Interviewer: A phenylalanine sits beside a proline at the start of a helix in this site, on a GCN5-related N-acetyl-transferase from Agrococcus jejuensis.

The target sequence is: MRSHPSPPDGTTDAADSRQPLVSRRAPPYPGCMSESPEVEIVDAAEQGRFELRVGGELVSFVDYADHDGRRAFPHTQTYPEFGGRGYGTQVVRAALDEAVAAGRSVVPSCPFVRAVVQQHPAEYGALVA

The starting design, a helical minibinder of 84 residues, is: NNRRRLKKMKKKLKKLKNTKDPKEWYRLQMDLFQFFLEMIEEYGDERMRKLLDKAVDVADKDRKAWARIAEEFIDVLEEVMDEQ

Computed backbone of the complex, before any changes:
């Protein structure tokens, strides 16, 4: 059992089973009648990253590392076969949204993550101490 | 100094526009994003902020659009630096 990878205080959960709260099934496009591929975003705590999967296949991820009560996001990746479709943005925003819900402090060491935070200061600005 | 950094970043942007290697694209894009963030912090120019927003919107969607936005960012930055 990994120590303290994920549970926020005040939620109803099993100790290491927060996956449903961070699993995001969003249509790729608003108003689509949708043939949309099923996008799932999960907190892969054993890997230290949020993963975006399409049809079960790992497509994109954002790494995290927890130190001194803060969550750093040092690296993102979208596999080249899936580039150009906004998946990197989706997984990064899902990780930031979870940090908001959990009341986390964040270190956006990846420049793309930092740029997303700065693009949405009302949503994410409080995360960066 | 910022003129030397700008010259280096222009070379990286040219390389980014020509690369077919996705790993190289990503590294160069991150170097440019980091530079843009630092220049916005230093100069506080609203046009640069708006261009960063547009760059984020297309960063993993449209490589050609991203490169054009990065060029425009650099053009605005040069104007701002010339005013200092």
């Amino acid at each position: 059992m990994r120590s303290h990878p994920s549970p926020p205080d005040g939620t109803t959960d099993a100790a290491d089973s927060r996956q449903p709260l961070v699993s995001r099934r969003a249509p790729p496009y608003p108003g689509c009648m949708s043939e949309s591929p099923e996008v799932e975003i999960v907190d892969a705590a054993e890997q230290g990253r949020f993963e975006l999967r399409v049809g079960g296949e790992l497509v994109s991820f954002v790494d995290y590392a927890d130190h001194d009560g803060r969550r750093a996001f040092p690296h993102t990746q979208t596999y080249p076969e899936f580039g150009g479709r906004g998946y990197g943005t989706q997984v990064v925003r899902a990780a930031l949204d979870e940090a908001v819900a959990a009341g986390r402090s964040v270190v956006p060491s990846c420049p793309f993550v930092r740029a997303v935070v700065q693009q949405h200061p009302a949503e994410y600005g409080a995360l960066v101490a | 100094n910022n003129r030397r950094r700008l010259k280096k970043m222009k070379k990286k942007l040219k390389k980014l526009k020509n690369t077919k290697d996705p790993k190289e694209w990503y590294r160069l894009q991150m170097d440019l994003f980091q530079f843009f963030l630092e220049m916005i912090e230093e100069y506080g120019d609203e046009r640069m902020r708006k261009l960063l927003d547009k760059a984020v919107d297309v960063a993993d969607k449209d490589r050609k659009a991203w490169a054009r936005i990065a060029e425009e960012f650099i053009d605005v930055l040069e104007e701002v630096m010339d005013e200092q």

How does it meet that phenylalanine?

Designer: The binder's second and third helices gather around it, the target's F112, while binder D60 hydrogen-bonds to the backbone of the target's glycine-rich loop nearby. All structures and binding effects here come from prediction, not measurement.

Interviewer: With that design as the parent sequence, what does Q to Y at position 34 do?

Designer: Predicted affinity falls sharply. Q34, on the binder's second helix, rests against target P111, and with tyrosine the complex has no reliable placement. The rigid ring may be too bulky there.

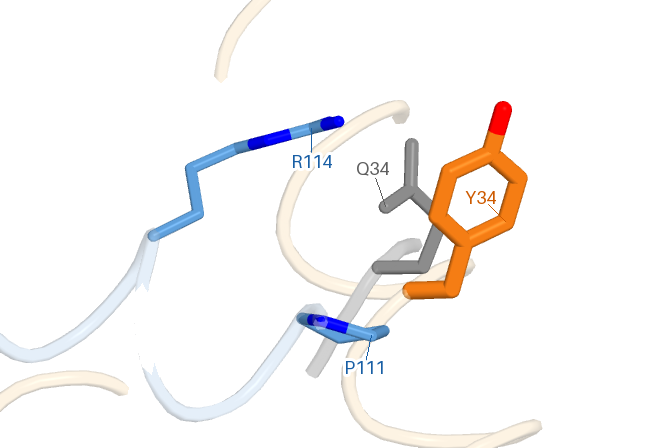
Q to Y at position 34 near target P111 and R114, with the old side chain gray, the new one orange and target residues blue. The close-ups each come from a single predicted structure, whose polar contacts are dashed; the text goes by what most predictions agree on, which may be fewer bonds.

Interviewer: What about P to R at position 22, F to E at 33 and K to Q at 61 together?

Designer: That mutant badly underperforms in silico, and its binding mode is unresolved. In the parent, binder P22 touches target P80, F33 covers F112 and A115, and K61 lies against G86. A charge on the nonpolar patch under F33 is a plausible cause, but the three swaps cannot be separated.

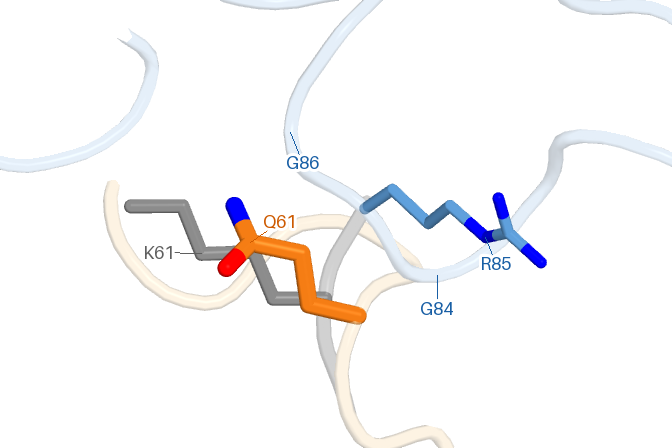
K to Q at position 61, overlaid on the parent's pose, with target G84, R85 and G86.

Interviewer: And D to S at position 53?

Designer: It is predicted to boost binding. D53, on the binder's third helix, hydrogen-bonds to target Q119 through its backbone alone. Serine keeps that bond and adds one from its side chain, so a short hydroxyl seems well placed for the glutamine's amide. This mutant becomes the parent sequence.

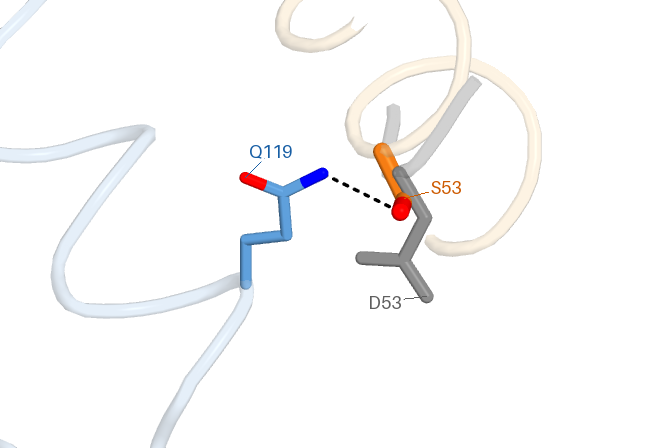
D to S at position 53, beside target Q119.

Interviewer: How does K to Y at position 61 fare?

Designer: Predicted affinity falls, so lysine stays. In this binder loop, lysine lies against target G86, whereas tyrosine shifts to G84 and R85. Perhaps a flat ring follows that part of the target less well than an aliphatic chain.

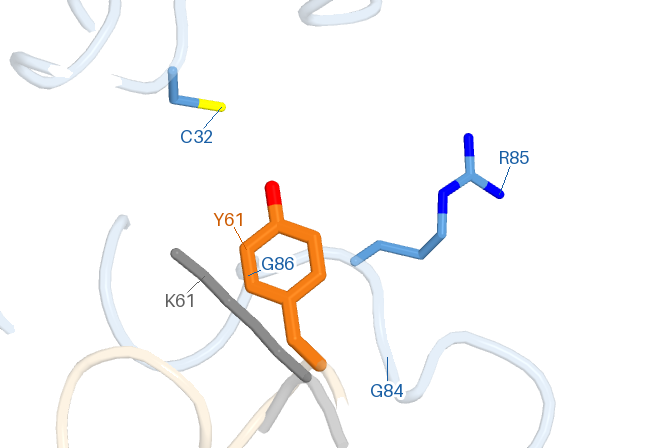
K to Y at position 61, with target C32, G84, R85 and G86.

Interviewer: What happens with S to L at position 53?

Designer: The swap is predicted to be strongly deleterious. Leucine cannot make serine's side-chain bond to target Q119, and no dependable complex emerges. Aspartate also lacked that bond yet held its place, so leucine's greasy bulk probably adds to the harm.

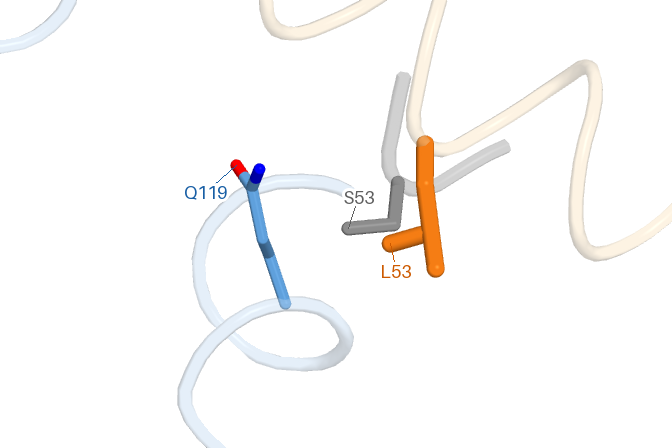
S to L at position 53, next to target Q119.

Interviewer: And Y to E at position 26?

Designer: It is predicted to diminish binding severely. Y26, on the binder's second helix, leans on target H75 and T76 and hydrogen-bonds to the T76 backbone. With glutamate, the binder's placement becomes uncertain. A carboxylate normally cannot donate a hydrogen bond, and its charge may be unwelcome against this stretch of backbone.

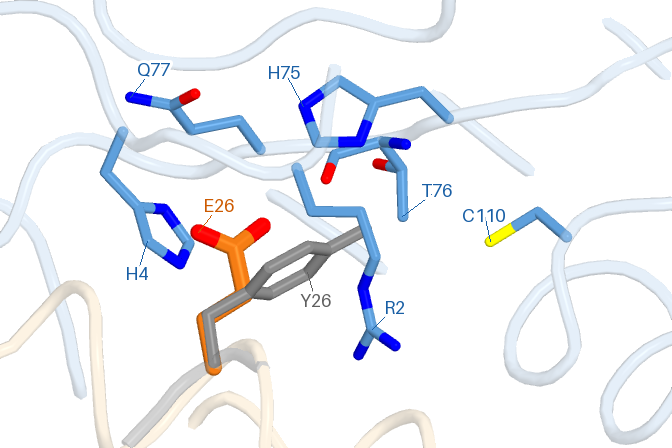
Y to E at position 26, overlaid on the parent's pose, near target H75, T76 and Q77.

Interviewer: What does F to L at position 33 do?

Designer: It is predicted to be neutral, and the parent is kept. Leucine still covers target F112 and A115 and also reaches P111. Elsewhere, binder Q34 gains a hydrogen bond to target R114, while binder Y26 and V56 stop packing against T76 and V116, respectively. Nonpolar bulk seems to suffice here without a ring.

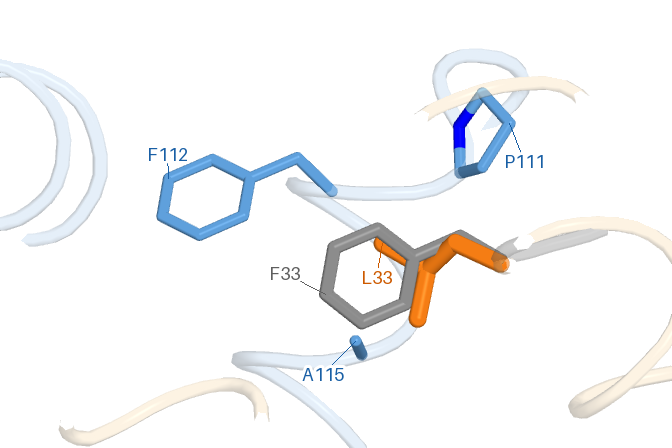
F to L at position 33, with target P111, F112 and A115.

Interviewer: And L to M at position 28?

Designer: Predicted affinity is essentially unchanged, so the swap is dropped. Neither side chain at this second-helix position holds a lasting contact with the target. Binder Y26 loses touch with target H75, and binder M30 with P111, at no evident cost.

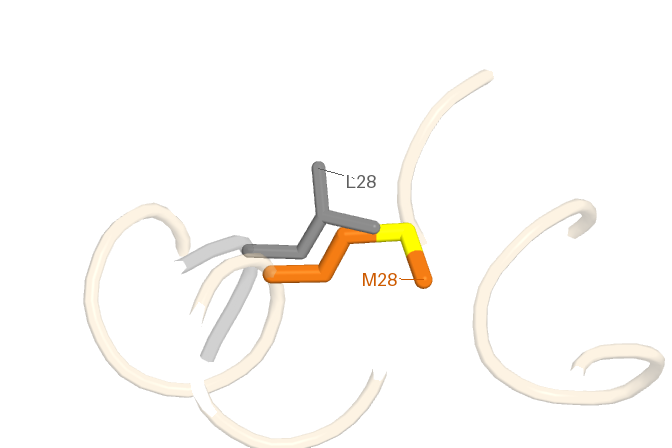
L to M at position 28, with no target residue close enough to draw.

Interviewer: Suppose we combine R to K at position 4, Y to E at 26 and S to D at 53?

Designer: Predicted affinity falls steeply, with no trustworthy pose. Binder R4, in the first helix, has no steady hold on the target. Position 53 reverts to the residue that lacked a side-chain bond to target Q119, and position 26 gives up its tyrosine at H75 and T76. That glutamate was very damaging alone and could account for this result.

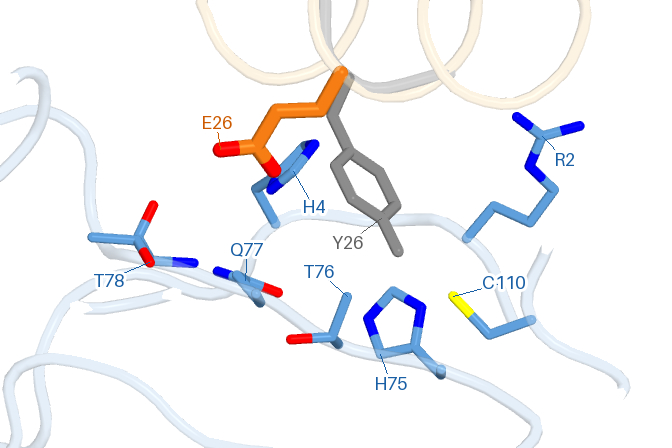
Y to E at position 26, overlaid on the parent's pose, near target H75, T76, Q77 and T78.

Interviewer: What about A to G at position 59?

Designer: The mutant underperforms in silico by a wide margin. A59, late in the binder's third helix, sets its methyl against target F112, and without it the complex is poorly defined. Glycine may also loosen the helix just before binder D60, which grips the target's loop.

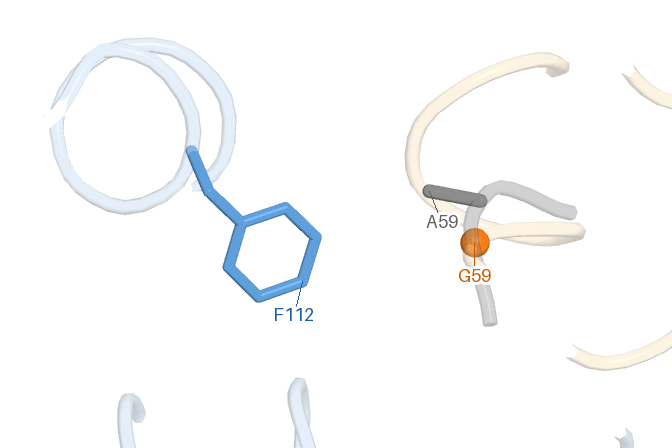
A to G at position 59, beside target F112.

Interviewer: And P to D at position 22?

Designer: This is predicted to be highly deleterious. Binder P22, at the start of the second helix, nestles against target P80, and the aspartate mutant finds no convincing placement. A small charged group is presumably a poor substitute in that ring-to-ring contact.

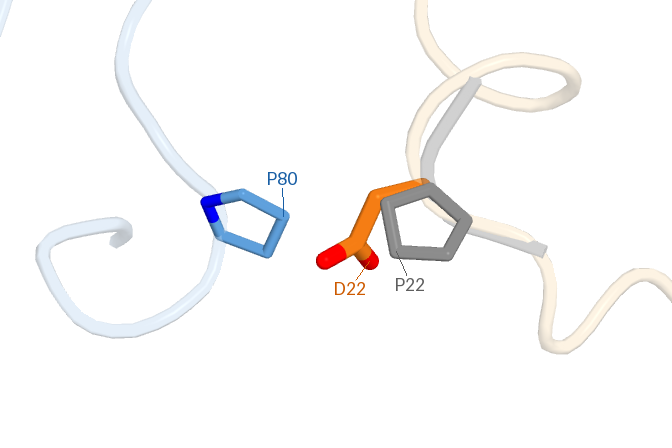
P to D at position 22, overlaid on the parent's pose, with target P80.

Interviewer: How about M to D at position 30?

Designer: Predicted affinity falls a long way. Binder M30 stretches from the second helix across target P111 and F112, which aspartate only grazes. Binder Y26 also loses its packing on H75 and T76 and its backbone hydrogen bond there. A short, charged side chain seems unable to cover this nonpolar patch, and the disturbance spreads one helical turn away.

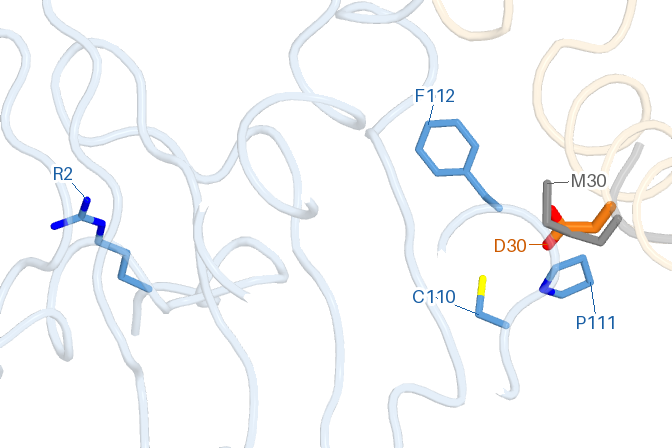
M to D at position 30, with target C110, P111 and F112.

Interviewer: What comes of K to R at position 23, R to Q at 27 and K to I at 61?

Designer: Together they are predicted to be neutral, leaving the parent in place. Binder K23 only brushes target P5, and neither its replacement nor either residue at 27 makes a lasting contact. Isoleucine lies against target G86 as lysine does, suggesting that position 61 can do without a charge. Binder Q34 gains a hydrogen bond to target R114, with no clear benefit.

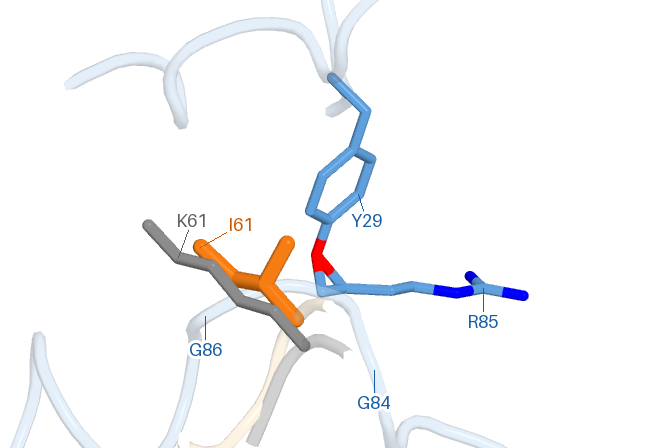
K to I at position 61, with target Y29, G84, R85 and G86.

Interviewer: And Y to M at position 26, L to A at 28 and L to F at 52?

Designer: The set is predicted to diminish binding greatly, and the pose is uncertain. Methionine cannot reproduce the tyrosine's hydrogen bond to target T76. Binder L52, on the third helix, rests on target A115, where a ring could be crowded, and alanine at 28 might weaken the binder's own packing. Any of these could contribute.

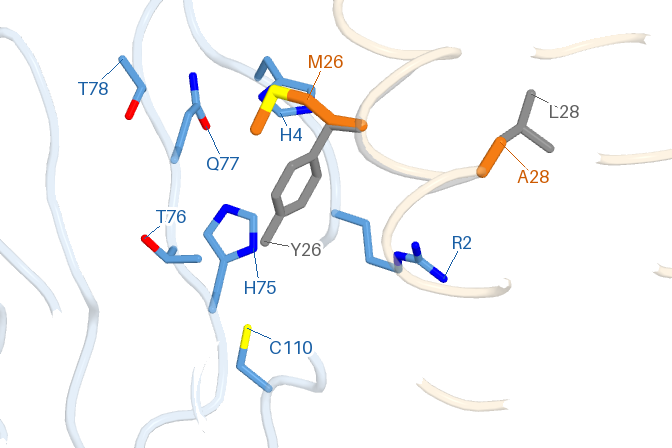
Y to M at position 26 and L to A at 28, overlaid on the parent's pose, near target H75, T76 and Q77.

Interviewer: What about R to F at position 27, M to L at 30 and L to W at 52?

Designer: That mutant underperforms heavily in silico and yields no credible complex. Binder R27 has no steady target contact, but M30 covers target P111 and F112, and L52 meets A115. Branched leucine may fit less well than methionine, or tryptophan may be too large, though neither swap appears alone.

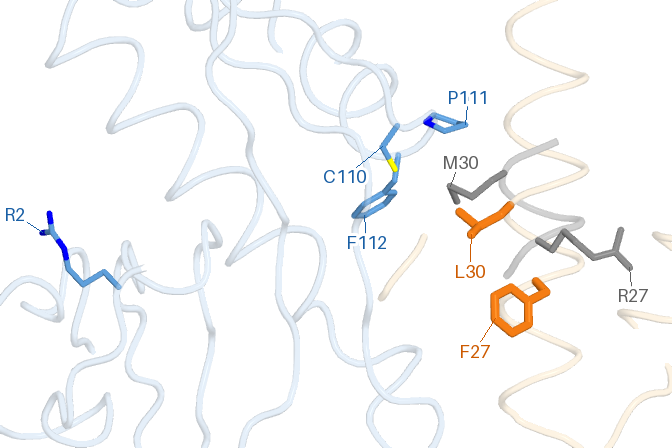
M to L at position 30 and R to F at 27, near target C110, P111 and F112.

Interviewer: And Y to Q at position 26, K to M at 61 and W to F at 66?

Designer: This mutant outperforms the parent in silico and replaces it. Binder Q26 leaves target H75 and T76 and hydrogen-bonds to the backbone of T78. Unlike glutamate, glutamine is neutral and can donate such a bond. Binder M61 lies along target R85 as well as G86, while position 66, in the fourth helix, has no steady target contact before or after. Binder F33 gains contact with target P111 as M30 loses it, and L37 parts from A115. No single swap can take the credit.

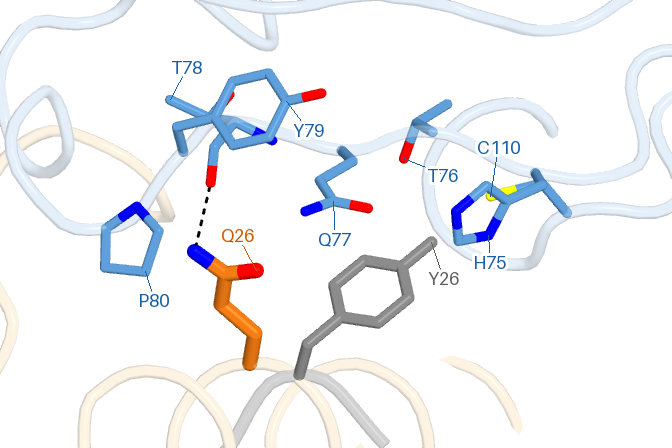
Y to Q at position 26, near target H75, T76, Q77 and T78.

Interviewer: Which design comes out best overall?

Designer: That one, carrying S53, Q26, M61 and F66. It far outperforms the starting design in silico, and its interface is confidently predicted.

Its sequence is: NNRRRLKKMKKKLKKLKNTKDPKEWQRLQMDLFQFFLEMIEEYGDERMRKLLSKAVDVADMDRKAFARIAEEFIDVLEEVMDEQ

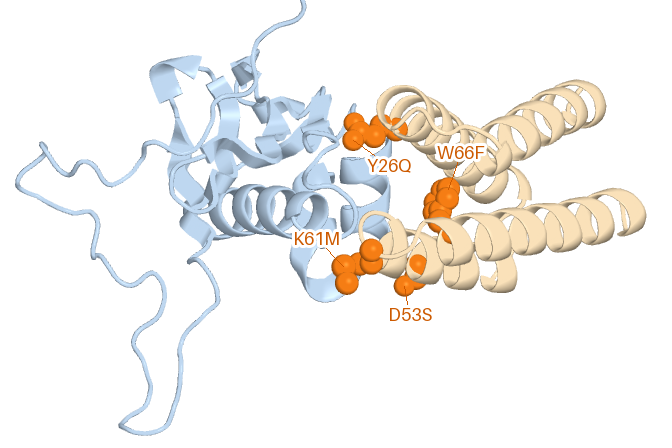
The whole final complex, with the target pale blue, the binder pale orange and side chains that differ from the start as orange spheres.

Interviewer: So what does this target want from a binder?

Designer: The predictions favor nonpolar cover for target P111, F112 and A115, supplied by binder M30, phenylalanine or leucine at 33, L37, L52 and V56. They also favor keeping Q34 against target P111, P22 against P80, and alanine over glycine at 59.

Around that core, they favor well-placed hydrogen bonds. Binder S53 and D57 engage target Q119, and a neutral donor at 26, tyrosine or glutamine, meets the backbone of T76 or T78. Binder D60 bonds to the target backbone from G84 to G88, though no mutant tests it. Beside it, position 61 appears to suit an aliphatic chain such as methionine, lysine or isoleucine.

The predictions argue against acidic swaps at binder positions 22, 26 and 30, tyrosine at 34 or 61, and leucine at 53. Aromatic rings at 52 and glutamate at 33 are also suspect, although they appear only alongside other swaps.